The target is a DUF4844 domain-containing protein from Pseudomonadota.

Target sequence: MTYDPLSQVMDEPLALDAGVTEQLRVYRLAVKLANLPGTDVTEERERLVKNLDGLVGRLIEGVEENPSKRWVLAQFQPSLEAVEYEDTEAREHFGMEIELLMDILGISSSDGLLAHYLGGM

Starting antibody Fv: VH: QVQLVQSGAEVKKPGASVKVSCKASGYGFDRYRLHWVRQAPGQGLEWMGWIIPLIGLTNYAQKVQGRVTMTADTSTSTAYMDLRSLRSDDTAVYYCARDRRSYGMGVWGQGTTVTVSS VL: DIVMTQTPLSLSVTPGQPASISCKSSQSLLHSNGDTDLYWYLQKPGQPPQLLIYEASNRASGVPDRFSGSGSGTDFTLKISRVEAEDVGIYYCMQSINLPFTFGQGTKVEIK

The two are predicted to dock like this:
């Protein structure tokens, strides 16, 4: 028996612009996490970028057929789980990338999902 | 160090257009929302809109919707605000500002004075 | 649009004395995630605005601890425990919960 933070998410339809999938493709091709601080960050950055690329792939494949806030946040959840135990700087930078994706998708709040996994982000 | 440096003062006639630039340095320009805020003489601050430079996504205040275009050139780390069909009440100092979402607008340009007079 | 109402609009303070500025919003600024989307800015004479307080109560980097923000929902307060000459300027509250982002009218703080 485990608490599921998705249970706190208010489902609502998303009013996706016609260009949202193209915006996600532009995001996917861009360099991510270039300013990740710390020593020996190459492997950490590669791990986090792979995680983000997987998430964006899921969004590109499904968001037009599933224009729902809860569906999008359900796609976020495995990626957030995977970084939950990364150090504070990694989680903070990852959270900023997630918030950029929220802006693309027109989502103003994760209803506590990000705070649950990233420690109050 | 994080900086936003804006283009110089402009004097325009009613009906003309103005394009203000904002050159960024010291941070990942394309990742962060960049806002435009104006201040008429002796008045408070008025938010005009923001752009996400990476993807060109914009949101404009309804008061200027239809007259403003915000763009960004990521190769030069420069944002632009183009305001058309100028009126005397567009006379203001125009600021660009970088937002870090929940941390707010922490870095501001020096401001660009635009004067619209006949 | 969310209306932000500041009181007072002008404040004259003896150096070393406290100052308090009220900001009221026409709608709650409490986000469903628990954050409060309320910010305080200072605009010193001839300068652009500078961020003082983010999310109602957090001081921005480099802001002295004599500045504090408090409040929730629709009622917010900025306090300066001991006003100094460098604190002169116009203070603005701002909300970012809904577009368009809106500012209060400003509170001018002067030294007596």
């Amino acid at each position: 028996m485990t608490y599921d933070p998705l249970s706190q998410v208010m489902d609502e339809p998303l009013a996706l612009d016609a260009g949202v999938t193209e915006q996600l493709r532009v995001y996917r091709l861009a360099v991510k996490l270039a300013n990740l601080p710390g020593t020996d960050v190459t492997e950490e950055r590669e791990r986090l970028v792979k995680n983000l690329d997987g998430l964006v792939g899921r969004l590109i494949e499904g968001v037009e057929e599933n224009p729902s806030k809860r569906w999008v946040l359900a796609q976020f959840q495995p990626s957030l789980e995977a970084v939950e135990y990364e150090d504070t700087e990694a989680r903070e930078h990852f959270g900023m990338e997630i918030e950029l994706l929220m802006d693309i998708l027109g989502i103003s709040s994760s209803d506590g999902l990000l705070a649950h996994y990233l420690g109050g982000m | 160090q994080v900086q936003l440096v804006q283009s110089g003062a402009e004097v325009k006639k009613p009906g003309a257009s103005v394009k203000v630039s904002c050159k960024a340095s010291g941070y990942g320009f394309d990742r962060y929302r960049l806002h435009w805020v104006r201040q008429a003489p002796g008045q408070g601050l008025e938010w005009m809109g923001w752009i996400i430079p990476l993807i060109g996504l914009t949101n404009y205040a309804q008061k200027v919707q239809g007259r403003v275009t915000m763009t960004a050139d990521t190769s030069t780390s420069t944002a632009y605000m183009d305001l058309r069909s100028l009126r005397s009440d567009d006379t203001a100092v125009y600021y660009c500002a970088r937002d870090r979402r929940s941390y707010g607008m922490g870095v501001w340009g020096q401001g660009t004075t635009v004067t619209v007079s006949s | 649009d969310i209306v932000m109402t500041q009181t007072p609009l002008s404040l004259s303070v003896t150096p070393g004395q406290p100052a308090s500025i009220s900001c009221k919003s026409s709608q709650s600024l409490l986000h469903s995630n628990g954050d409060t989307d309320l910010y305080w800015y200072l605009q010193k004479p001839g300068q652009p605005p500078q961020l003082l307080i983010y999310e109602a109560s957090n001081r921005a980097s480099g802001v002295p601890d004599r500045f504090s923000g408090s409040g929730s929902g629709t009622d917010f307060t900025l306090k300066i425990s001991r006003v100094e000459a460098e604190d002169v300027g116009i203070y603005y509250c701002m909300q970012s919960i809904n577009l368009p982002f809106t500012f209060g009218q400003g509170t001018k703080v002067e030294i007596k």

All structures and binding outcomes described here are computed, not measured.

The first candidate carries heavy-chain Arg31→Tyr (numbering runs sequentially along each chain). This CDR-H1 arginine forms a salt bridge with target Glu97, lies against Lys32 and hydrogen-bonds to the Val31 backbone. Predicted affinity falls sharply. No reliable bound arrangement emerges, plausibly because neutral tyrosine cannot replace the charge pairing.

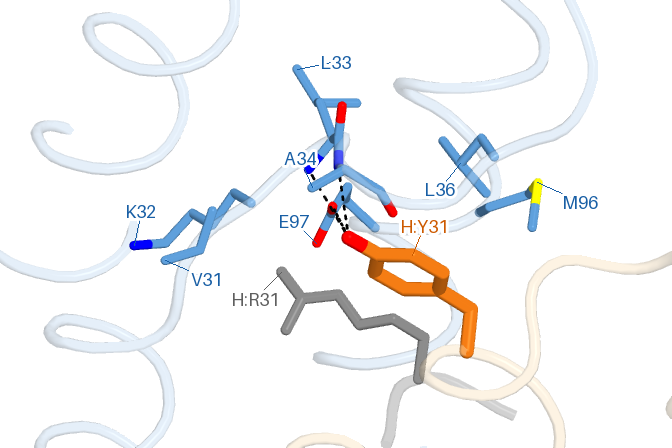
Heavy-chain Arg31→Tyr, with the old side chain gray, the new one orange, and target residues including Val31, Lys32 and Glu97 blue. These views use one predicted model apiece and draw its polar contacts as dashes; the text counts only contacts that most of the models share.

Again from the starting design, heavy-chain Ile55→Val shortens a CDR-H2 side chain that touches target Gln23, Val26 and Ile104. The candidate comes out ahead in the prediction and becomes the template for further changes. Valine keeps the same partners, while heavy-chain Leu57 gains contact with target Asp17 and heavy-chain Arg100 loses its salt bridge to target Glu92. The smaller residue may let the loop settle better, though the contacts give no clear explanation.

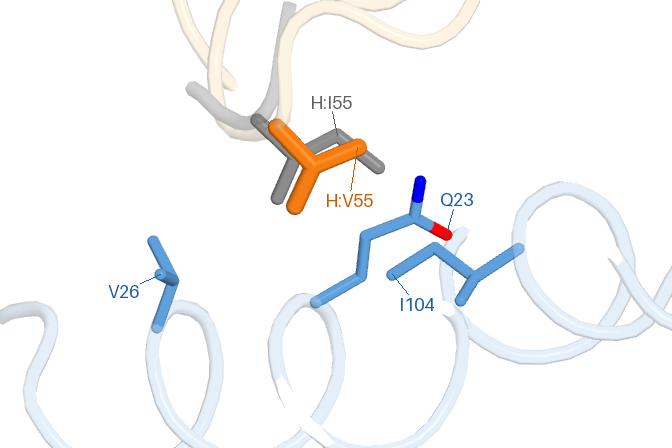
Heavy-chain Ile55→Val beside target Gln23, Val26 and Ile104.

Next come heavy-chain Arg33→Asn and Leu54→Asn. The arginine pairs with target Asp103, and the leucine rests on target Val26, Tyr27 and Ala30. The prediction puts this candidate far behind the template, with no dependable placement on the target. Losing the salt bridge, the hydrophobic packing or both could be responsible.

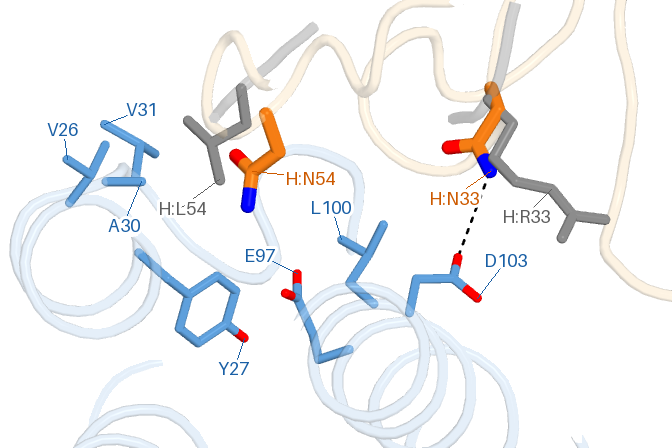
Heavy-chain Arg33→Asn and Leu54→Asn with target Val26, Tyr27, Ala30 and Asp103.

Heavy-chain Tyr32→Ile and Arg101→Ser alter CDR-H1 and CDR-H3. The tyrosine touches target Met96, and the arginine forms salt bridges with target Glu99 and Asp103. There is a large fall in predicted affinity. Isoleucine finds no lasting partner, and serine offers only a hydrogen bond to target Glu99. Leaving the acidic patch with less countercharge is a likely cost, although the lost aromatic contact may also matter.

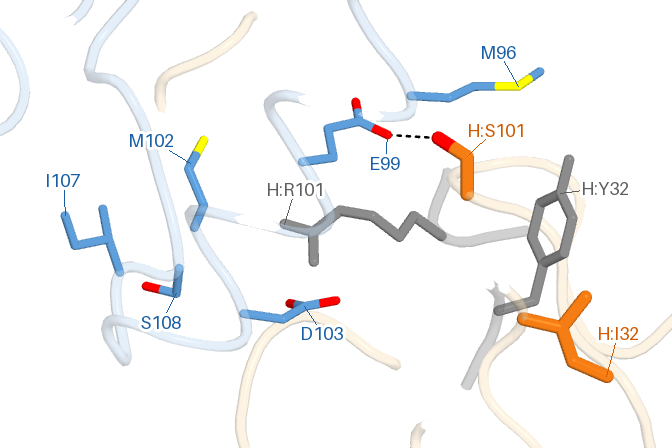
Heavy-chain Tyr32→Ile and Arg101→Ser near target Met96, Glu99 and Asp103.

Another candidate combines heavy-chain Leu54→Trp and Leu57→Thr in CDR-H2. The first leucine covers target Val26, Tyr27 and Ala30, and the second meets target Asp17 and Ile104. The pair comes out far behind in the prediction and yields no trustworthy complex. Tryptophan may be too bulky, or threonine too short to maintain the packing.

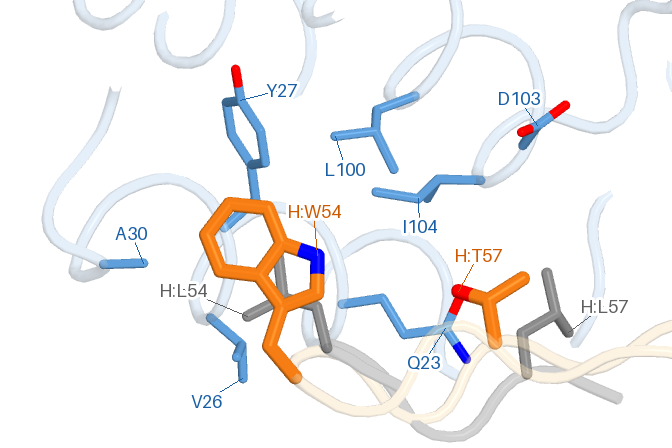
Heavy-chain Leu54→Trp and Leu57→Thr with target Val26, Tyr27, Ala30 and Ile104.

Heavy-chain Arg101→Tyr, made alone, replaces the arginine paired with target Glu99 and Asp103. Predicted affinity falls. Tyrosine touches both acids and hydrogen-bonds to target Asp103, which suggests that contact alone is no substitute for positive charge here.

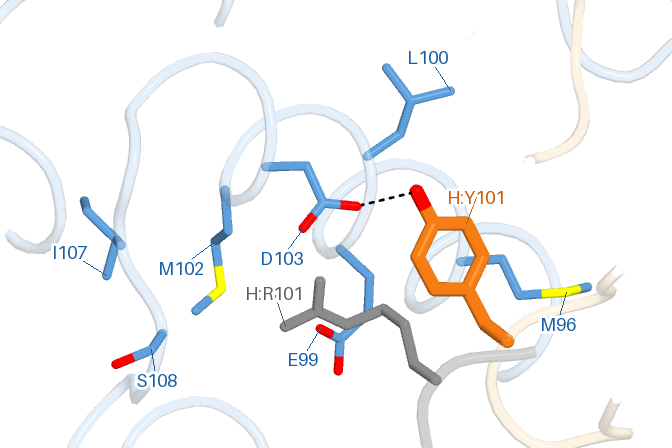
Heavy-chain Arg101→Tyr beside target Glu99 and Asp103.

Heavy-chain Leu57→Lys is tried with light-chain Asn33→Tyr. The leucine contacts target Asp17 and Ile104, whereas the CDR-L1 asparagine only grazes target Ser109 and Gly112. Predicted affinity rises, and both changes join heavy-chain Val55 in the template. Lysine forms a salt bridge with target Asp17 and lies along Asp103 and Ile104, while tyrosine reaches target Gln8, Asp111 and Gly112. Lysine's hydrocarbon stem and charged tip seem suited to its mixed surroundings, but either change could supply the gain.

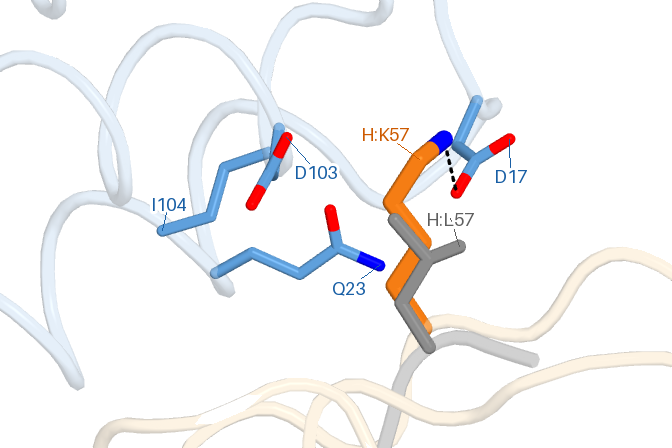
Heavy-chain Leu57→Lys among target Asp17, Gln23, Asp103 and Ile104.

On this template, heavy-chain Leu54→Phe accompanies light-chain Tyr33→Pro. The leucine sits against target Tyr27 and Ala30, and the tyrosine against target Gln8, Asp111 and Gly112. In the prediction, the candidate lands far behind. Phenylalanine touches more of the target, but heavy-chain Val55 loses target Val26, and heavy-chain Ile52 and Lys57 lose their packing against target Ile104. Proline merely brushes target Gln8. The phenyl ring may displace its neighbors, and proline may distort CDR-L1.

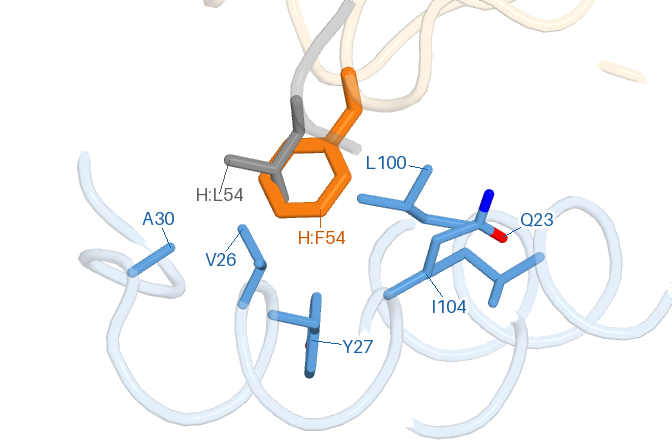
Heavy-chain Leu54→Phe with target Val26, Tyr27, Ala30, Leu100 and Ile104.

Heavy-chain Val55→Ile and Lys57→Leu restore two starting residues. The valine contacts target Gln23, Val26 and Ile104, and the lysine pairs with target Asp17. Predicted affinity falls steeply. Isoleucine keeps valine's partners, but leucine loses the salt bridge and makes only glancing contacts. Since light-chain Tyr33 is still present, the heavy-chain pair appears important to the template's advantage.

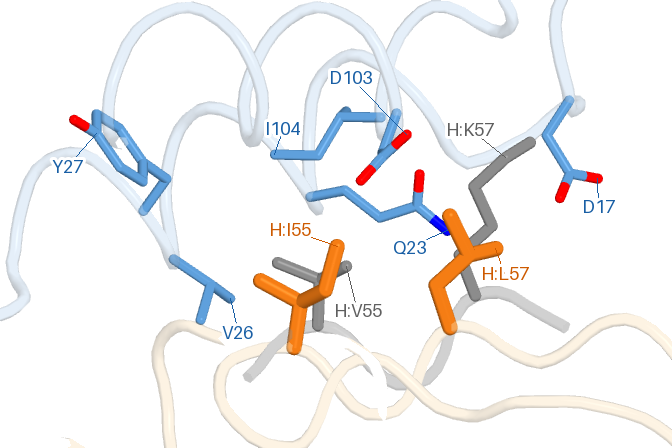
Heavy-chain Val55→Ile and Lys57→Leu near target Asp17, Gln23, Val26 and Ile104.

The next changes are heavy-chain Gly106→Asp, at a CDR-H3 position with no persistent target contact, and light-chain Tyr33→Asp, which removes the ring lying on target Gln8, Asp111 and Gly112. Predicted affinity is about the same, so the template stays. Light-chain Asp33 hydrogen-bonds to target Ser110 and the backbone of Asp111 and Gly112. These polar contacts may compensate for the lost packing.

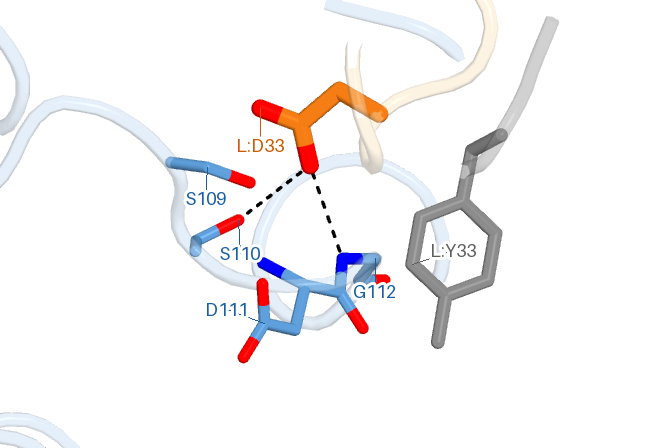
Light-chain Tyr33→Asp beside target Ser109 to Gly112, with the old binder laid onto the new pose.

Light-chain Asp35→Asn in CDR-L1 is paired with light-chain Leu99→Phe in CDR-L3. Neither original residue consistently touches the target. The candidate comes out roughly level in the prediction and is not kept. The replacements also make no regular contact, which probably explains the lack of effect.

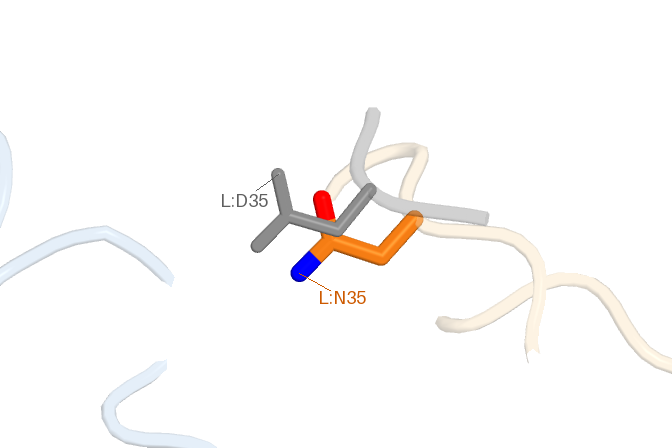
Light-chain Asp35→Asn, with no target residue close enough to draw.

Light-chain Asp35→Asn returns with light-chain Ile97→Leu, in CDR-L3, and again neither old residue has a stable target partner. Predicted affinity hardly moves, leaving the template in place. Both conservative replacements likewise stay out of steady contact.

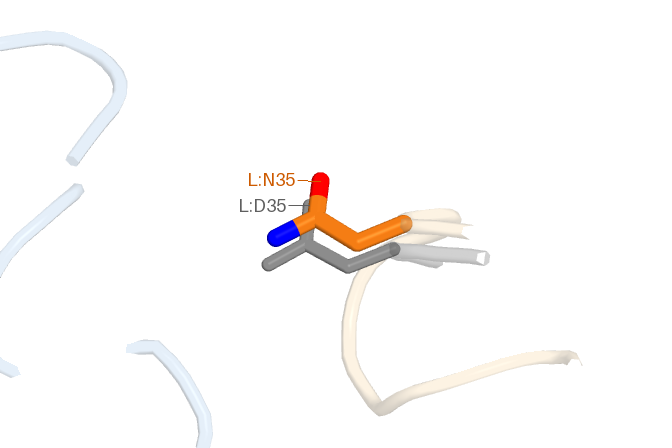
Light-chain Asp35→Asn, shown without target residues because none is nearby.

Light-chain Tyr33→Asp is now combined with light-chain Ala56→Val. The tyrosine meets target Gln8, Asp111 and Gly112, while the CDR-L2 alanine has no regular partner. The prediction is essentially a tie, and neither change is adopted. Valine stays unengaged, and aspartate hydrogen-bonds to target Ser109 and the backbone of Asp111 and Gly112. This target loop again seems to accept hydrogen bonding in place of aromatic packing.

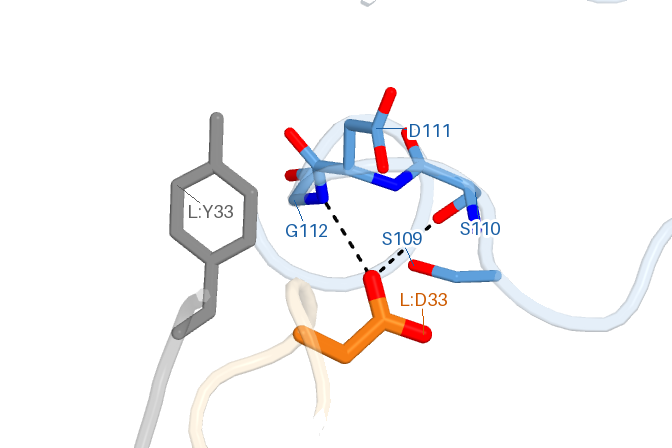
Light-chain Tyr33→Asp near target Ser109, Asp111 and Gly112, with the old binder superimposed on the new pose.

Light-chain Leu99→Phe and Pro100→Leu alter adjacent CDR-L3 residues, neither in sustained contact with the target. This candidate comes out ahead in the prediction, and both changes are kept. Phenylalanine now lies against target Asp103, Gly106, Ile107 and Ser108, although the new leucine finds no partner. The same phenylalanine made no lasting contact in the earlier candidate that retained the proline, so replacing that rigid neighbor may let the loop bring the ring to the target.

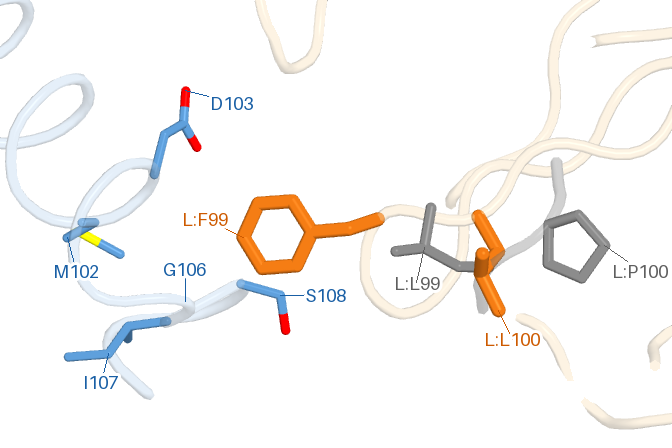
Light-chain Leu99→Phe and Pro100→Leu with target Asp103 and Gly106 to Ser108, the old binder overlaid on the new pose.

This candidate is the best overall and is far ahead of the starting design in the prediction. It carries heavy-chain Ile55→Val and Leu57→Lys, and light-chain Asn33→Tyr, Leu99→Phe and Pro100→Leu.

Final antibody Fv: VH: QVQLVQSGAEVKKPGASVKVSCKASGYGFDRYRLHWVRQAPGQGLEWMGWIIPLVGKTNYAQKVQGRVTMTADTSTSTAYMDLRSLRSDDTAVYYCARDRRSYGMGVWGQGTTVTVSS VL: DIVMTQTPLSLSVTPGQPASISCKSSQSLLHSYGDTDLYWYLQKPGQPPQLLIYEASNRASGVPDRFSGSGSGTDFTLKISRVEAEDVGIYYCMQSINFLFTFGQGTKVEIK

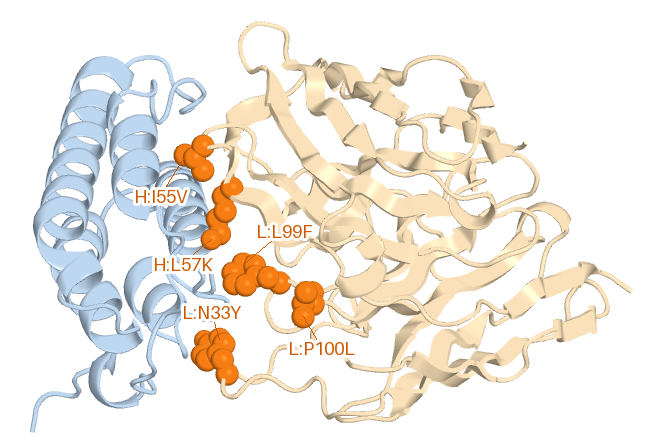
The final complex, with the target pale blue, the binder pale orange and side chains that differ from the start as orange spheres.

The predictions favor a binder that meets this target's acids with long, positively charged side chains: heavy-chain Arg31 at target Glu97, heavy-chain Arg33 and Arg101 around target Asp103, and heavy-chain Lys57 at target Asp17. They also favor moderately sized aliphatic residues, heavy-chain Ile52, Leu54 and Val55, against the helical surface bearing target Val26, Tyr27 and Ile104.

Along the target loop from Gly106 to Gly112, the preference is for light-chain Phe99 accompanied by Leu100, while light-chain position 33 accepts either tyrosine or aspartate. The changes to avoid are neutral replacements for the salt-bridging residues and, more tentatively because each was tried with another change, polar or aromatic residues at heavy-chain position 54 and proline at light-chain position 33.